Mutating a nanobody against an XRE family transcriptional regulator

The target is a DNA-binding XRE family transcriptional regulator from Nonomuraea soli, possibly just one domain of it.

Target sequence: MRTTTAPPARRPMVRLRTSQWDRIKRAHGYTTDEACAQKLQVARTTITRIKSGDVEPSQKFIAALLWHFQGARFEDLFEVVVSSNAAEPTR

Starting nanobody, numbered sequentially along the chain: QVQLVETGGGLVQAGGSLRLSCAASGNTISDYILGWYRQAPGKQRELVAAITPRGITNYADSVQGRFTISRDNAKNAVYLQMNSLTPEDTAVYFCNAILLGPGLSSDEYDYWGQGTQVTVSS

The predicted pose of the binder on its target:
């Protein structure tokens, strides 16, 4: 049996490690995501959506975090996951 | 498991200095972010200073220029030199160690000491 010509794609996605985010914030003296967002010059809602998984972190967001939190590496704050299965559309 | 023990607290006159020490056991702390936090009666615990494995430091605004955090990985220890103390610095001071890294559970890699009292009299 032949599959369709466009089977569901499996693709890697970047996610923020929320527990690591909370720890690095605390080590830099931020008690809220809002305070940290102001220093990063990003909208508070952008952080909320990234933490919930609604939005994938942009290249700009990743660069801002790693620049601001110079004690952390990419793999400390982010993970790469595969988000799709064969029977589902991408999303 | 990491166990953290603070020493060096005590009573000091305003304008004086103290040096806090935090000794770690159970595991090496060379890859940990180390920190000093403080809690005054009736207040929330707040960051005083933190130092990364690479030696990058971060200080609360209220202590910048007066306090210095340092680490000695060979002795498995972190220190806080506190100069120009004022009564507003009176608090219990806690040592903290956190490890960042892929696949780590949050509860096993965030350790606190029992605290040491610092009292600054006028």

All structures and binding outcomes here come from computer prediction, not measurement.

The first variant is p.Leu100Tyr in CDR3, where the leucine rests against the target's Gln20, Arg23, Ile24 and Asp76. It ranks worse than the starting design, which remains the template. The model cannot place this variant reliably, but a rigid, larger ring may fit poorly among so many neighbours.

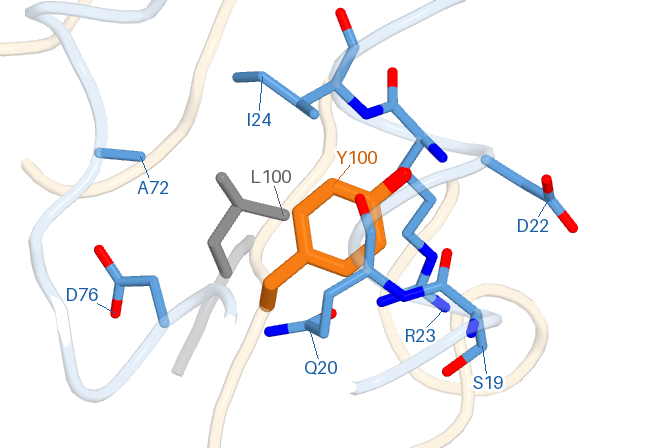
p.Leu100Tyr overlaid on the template's pose near target Gln20, Arg23, Ile24 and Asp76, with the old side chain gray, the new one orange and target residues blue. Each close-up shows one of several predicted models, with close polar atoms joined by dashes; the text counts only contacts that most of the models share.

In p.Asp110Thr, the CDR3 residue being replaced forms a salt bridge with the target's Arg26. The mutation is predicted to weaken binding and leaves the pose uncertain. Threonine is uncharged, so losing the ion pair is the likely cost.

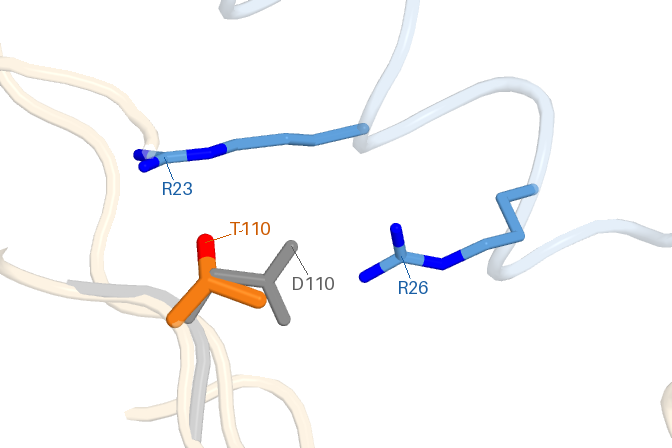
p.Asp110Thr overlaid on the template's pose, with target Arg23 and Arg26.

The CDR2 mutation p.Asn58Ser changes a residue lying against the target's His28. This variant ranks worse, with no dependable pose. Serine is also polar, but it may be too short to maintain the contact.

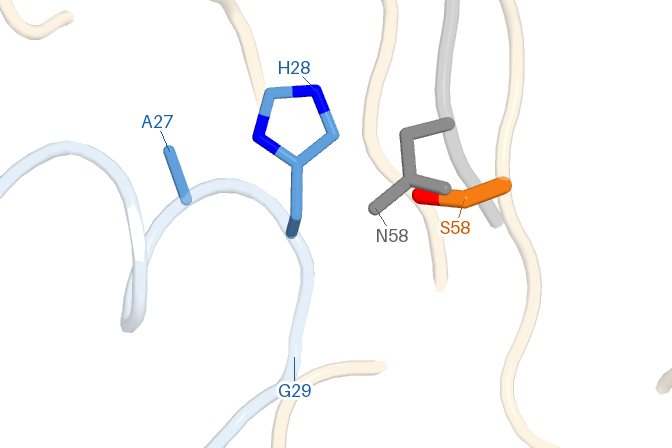
p.Asn58Ser with target Ala27, His28 and Gly29.

Next, p.Gly101Asn adds a side chain to a CDR3 glycine whose backbone hydrogen-bonds to the target's Gln20. It is expected to hurt, and its placement is unresolved. Glycine needs little room and allows unusual backbone angles, either of which could matter here.

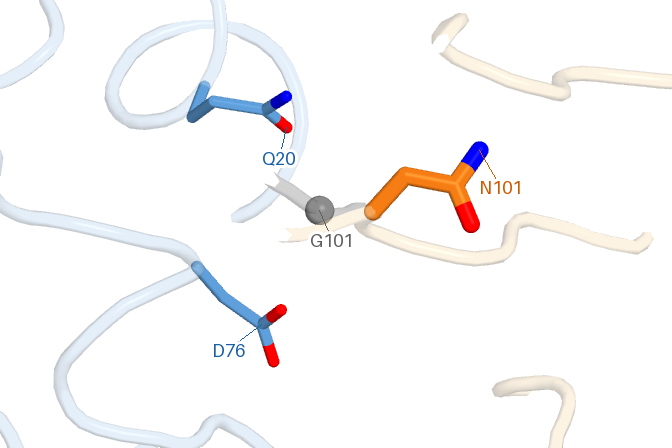
p.Gly101Asn with target Gln20 and Asp76.

Two residues along, p.Gly103Ser replaces a glycine that only grazes the target's Arg17. The variant ranks worse and yields no trustworthy pose. So faint a contact explains little, and the effect may lie in the loop's shape.

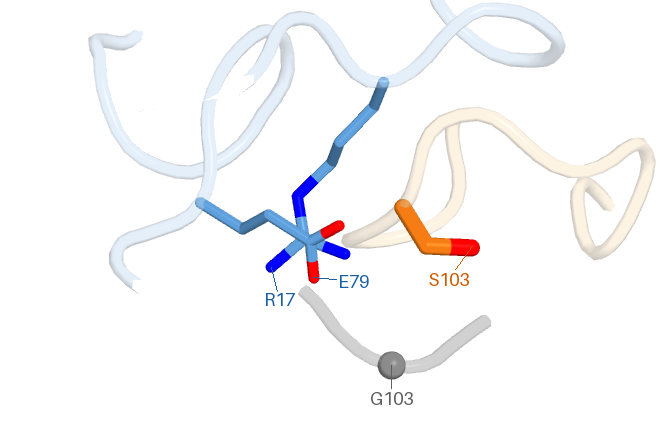
p.Gly103Ser overlaid on the template's pose, with target Arg17 and Glu79.

With p.Asp110Glu, the acid paired with the target's Arg26 grows by one methylene. It ranks far better and becomes the template. Glu110 keeps the Arg26 bridge and also lies along the target's Arg23, forming a salt bridge there too. The extra reach probably lets one carboxylate serve both arginines.

The surrounding interface shifts as well. The target's Gln20 gains a hydrogen bond from the backbone of binder Leu99 and a contact with binder Tyr109. Meanwhile, framework Tyr37 loses its bond to the backbone of target Arg26, and framework Leu47 leaves target His28 and Gly29.

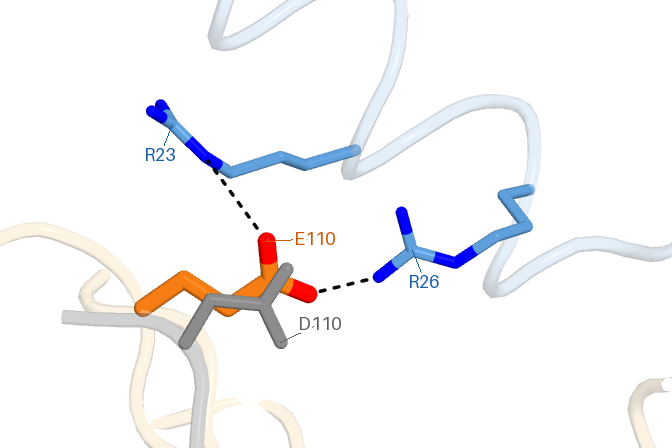
p.Asp110Glu with target Arg23 and Arg26.

The mutation p.Ser106Asp alters a CDR3 serine that has no consistent target contact in this template. It is predicted to strengthen binding and is carried forward. Asp106 only brushes the target's Arg23 in this model, so the gain may reflect general attraction between an acidic loop and an arginine-rich surface.

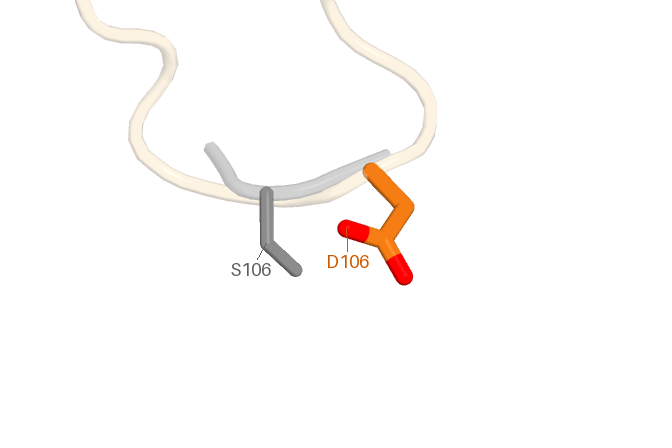
p.Ser106Asp, with no target residue near enough to draw.

In p.Leu99Arg, the original CDR3 residue hydrogen-bonds to the target's Gln20 through its backbone. The variant ranks better and takes over as the template. Arg99 keeps the same bond, while binder Leu100 loses contact with target Ile24. These contacts do not account for the gain, although a charged side chain may suit an exposed position better than leucine does.

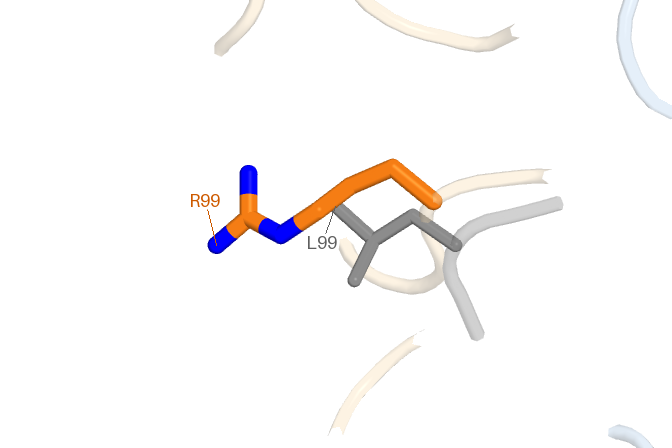
p.Leu99Arg, with no target residue within drawing range.

Back in CDR2, p.Ile56Tyr replaces a residue that sits against the target's Gln70. The ranking is essentially unchanged, so the template keeps isoleucine. Tyrosine covers target Gly71 as well as Gln70, but binder Arg54 loses its hydrogen bond to the Gln70 backbone. The gain and loss plausibly cancel.

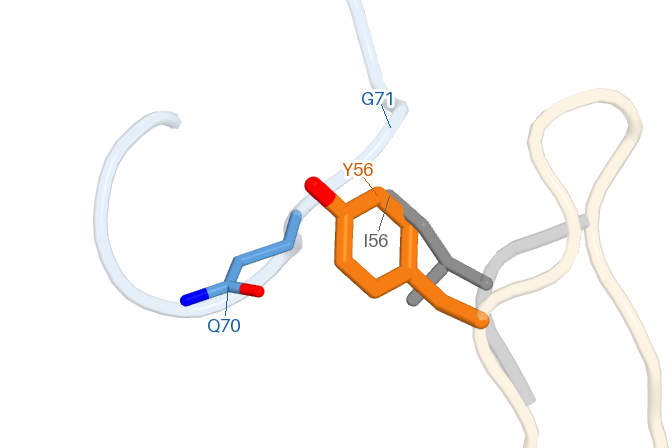
p.Ile56Tyr with target Gln70 and Gly71.

The variant p.Gly101Phe changes the glycine whose backbone, in the current template, hydrogen-bonds to the target's Asp76. It is predicted to weaken binding greatly, and no reliable pose emerges. A phenyl ring is probably hard to accommodate where the main chain comes so close to the target.

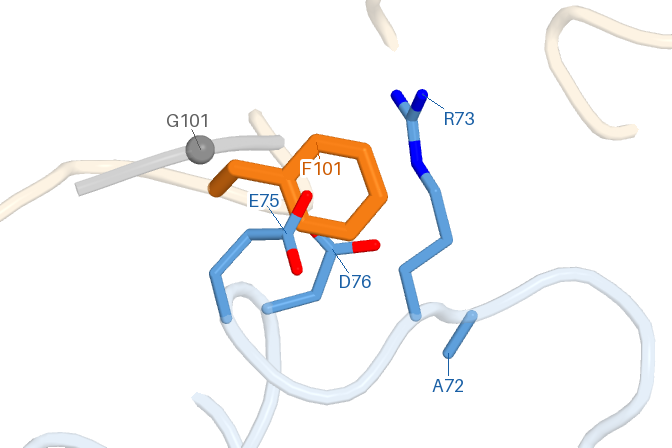
p.Gly101Phe overlaid on the template's pose, with target Ala72, Arg73, Glu75 and Asp76.

At the same position, p.Gly101Asp puts an acid in place of the glycine bonded to target Asp76. This ranks far worse. The bond disappears, and Asp101 only skims target Gln20 and Arg23. Binder Ile33 leaves target Ile24, and binder Tyr37 trades its hold on the Arg26 side chain for a bond to that residue's backbone. New contacts from binder Ile98 to target Ala27 and from the binder's Leu100 backbone to Gln20 do not compensate. Repulsion from Asp76 may contribute, but neutral replacements also rank worse, which points to the loss of glycine itself.

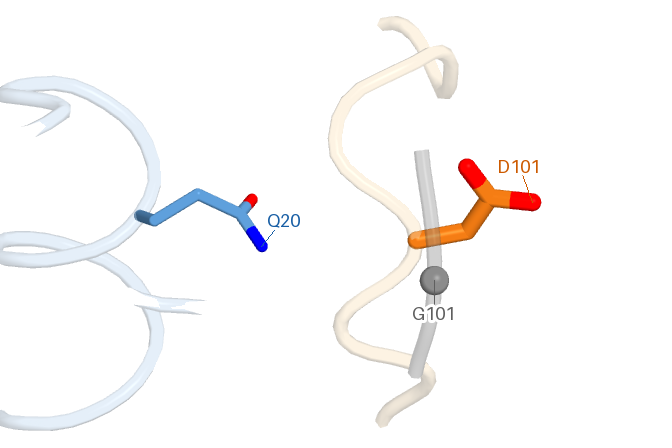
p.Gly101Asp with target Gln20, the old binder overlaid on the new pose.

With p.Tyr109Asn, a CDR3 ring resting on the target's Gln20 gives way to a small amide. The mutation is expected to hurt considerably. Asn109 makes only glancing contact with target Gln20 and Arg23. Binder Asp106 loses the hydrogen bonds it now makes to target Ser19 and Arg23, and binder Thr52 leaves target Gly71. The tyrosine may therefore brace the loop as well as supply contact surface.

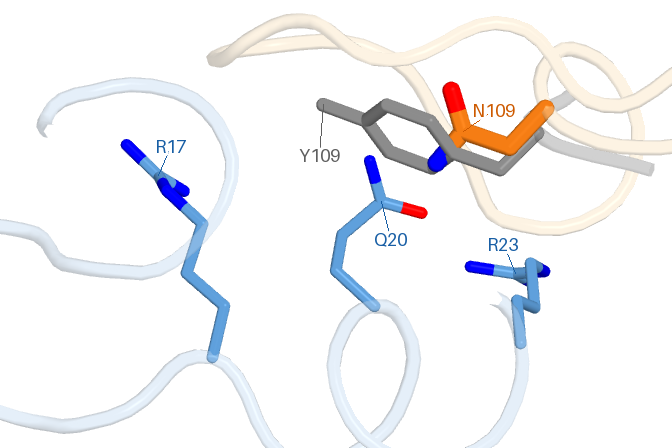
p.Tyr109Asn with target Arg17, Gln20 and Arg23.

The mutation p.Gly101Ser places a small polar side chain on the glycine that bonds to target Asp76. It ranks far worse. Ser101 loses that bond and is only marginally in touch with target Gln20 and Asp76. Binder Leu100 regains target Ile24 and binder Tyr109 reaches target Arg23, without making up the difference. Since even serine is costly, the position seems to need glycine's flexibility or its lack of a side chain.

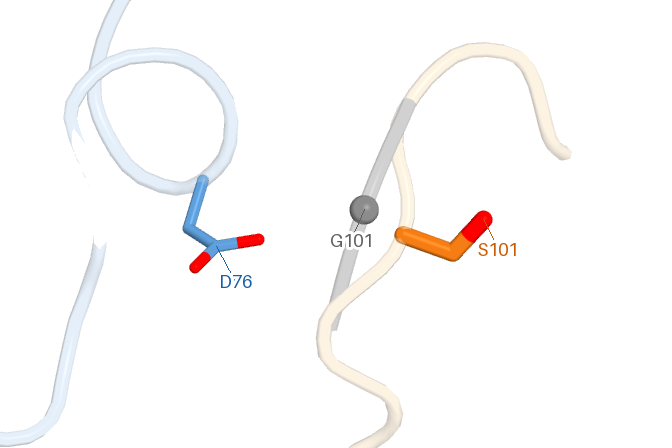
p.Gly101Ser with target Asp76.

On the current template, p.Gly103Ser again replaces a glycine in faint contact with the target's Arg17. Weaker binding is predicted. Ser103 has no lasting target contact, and binder Asp106 loses its hydrogen bond to target Ser19. This fits an indirect effect on loop shape.

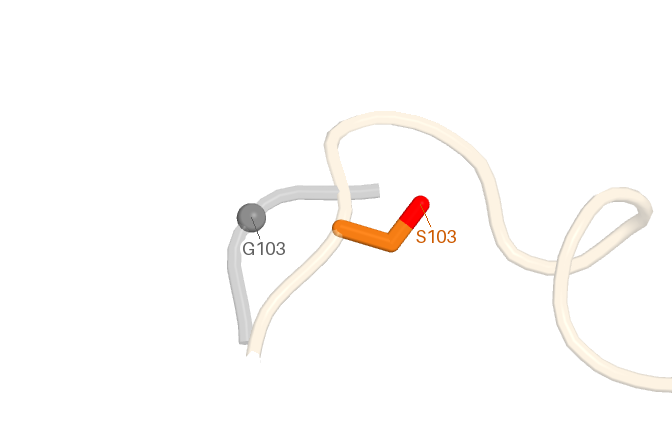
p.Gly103Ser, with no target residue close enough to show.

In p.Tyr109Trp, the ring lying against target Gln20 is enlarged. The variant ranks far worse and cannot be positioned with confidence. Taken with the asparagine result, this suggests that the site needs tyrosine's particular size and shape, or perhaps its hydroxyl.

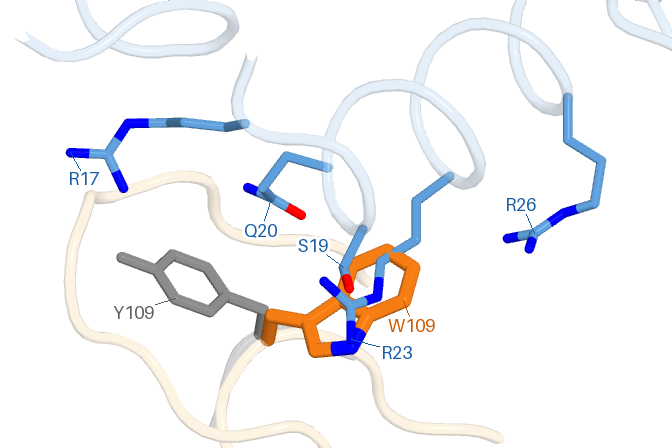
p.Tyr109Trp overlaid on the template's pose, with target Arg17, Ser19, Gln20, Arg23 and Arg26.

The CDR2 mutation p.Ala50Ile changes an alanine that meets the target's Ala27. Binding is predicted to weaken sharply, and the pose is uncertain. Two alanines in contact imply a close approach, which a branched side chain could obstruct.

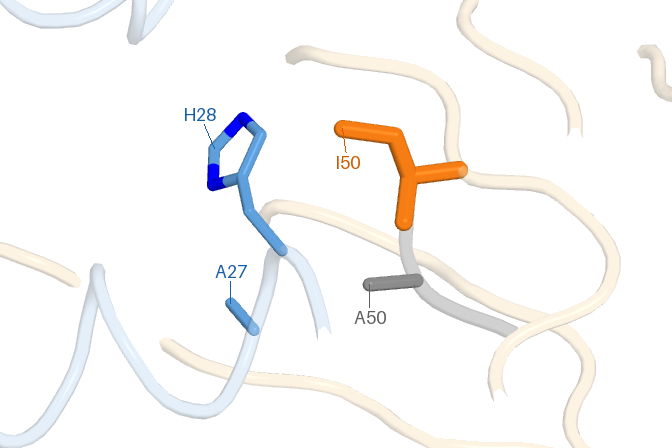
p.Ala50Ile with target Ala27 and His28.

The variant p.Asp106Leu replaces an aspartate that, in this template, hydrogen-bonds to target Ser19 and holds target Arg23 through a salt bridge and a backbone hydrogen bond. It is expected to hurt badly, and the model finds no convincing pose. Leucine's side chain offers neither charge nor hydrogen bonding, a likely mismatch for this polar patch.

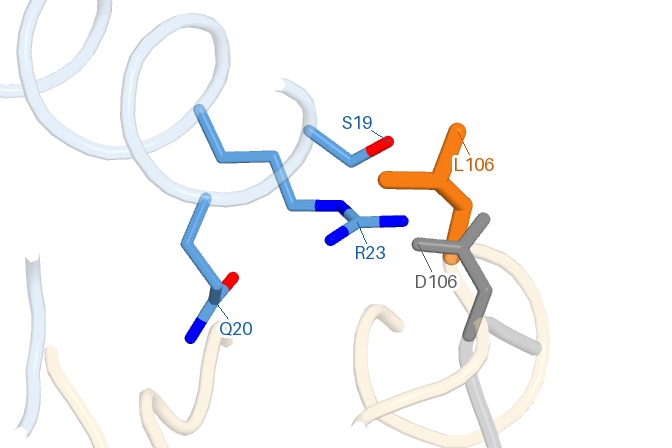
p.Asp106Leu overlaid on the template's pose, with target Ser19, Gln20 and Arg23.

The best design overall carries p.Leu99Arg, p.Ser106Asp and p.Asp110Glu. It ranks far better than the starting nanobody, and its interface is predicted with confidence.

Final sequence: QVQLVETGGGLVQAGGSLRLSCAASGNTISDYILGWYRQAPGKQRELVAAITPRGITNYADSVQGRFTISRDNAKNAVYLQMNSLTPEDTAVYFCNAIRLGPGLSDDEYEYWGQGTQVTVSS

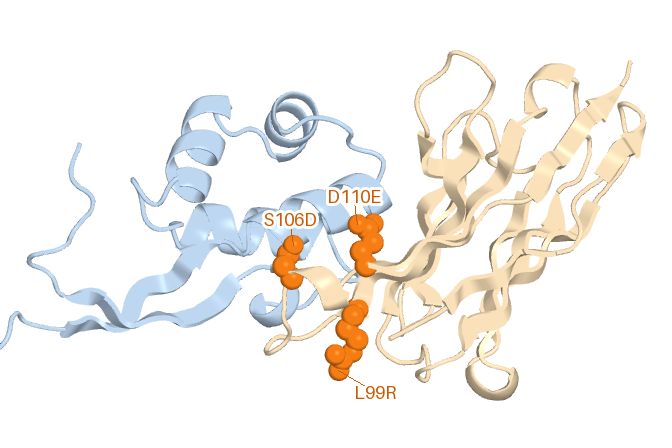
The final complex, with the target pale blue, the binder pale orange and the mutated side chains as orange spheres.

For this target, the predictions favor a CDR3 that presents acids to the helix bearing Arg23 and Arg26. Binder position 110 does best with glutamate, which reaches both arginines, and position 106 with aspartate, which engages target Ser19 and Arg23. Binder Tyr109 suits target Gln20, and Leu100 is preferred over tyrosine beside target Asp76. Arginine is favored over leucine at binder position 99, although its contact runs through the backbone.

In CDR2, the predictions favor a small Ala50 opposite target Ala27 and an Asn58 that contacts target His28 and bonds to the backbone of both residues. Binder position 56 accepts isoleucine or tyrosine against target Gln70. The changes to avoid are adding side chains at binder Gly101 or Gly103, adding bulk at 50 or 100, resizing Tyr109, shortening Asn58 and removing either acid. Negative charge appears to help only where it is well placed, since aspartate at binder position 101 is strongly disfavored.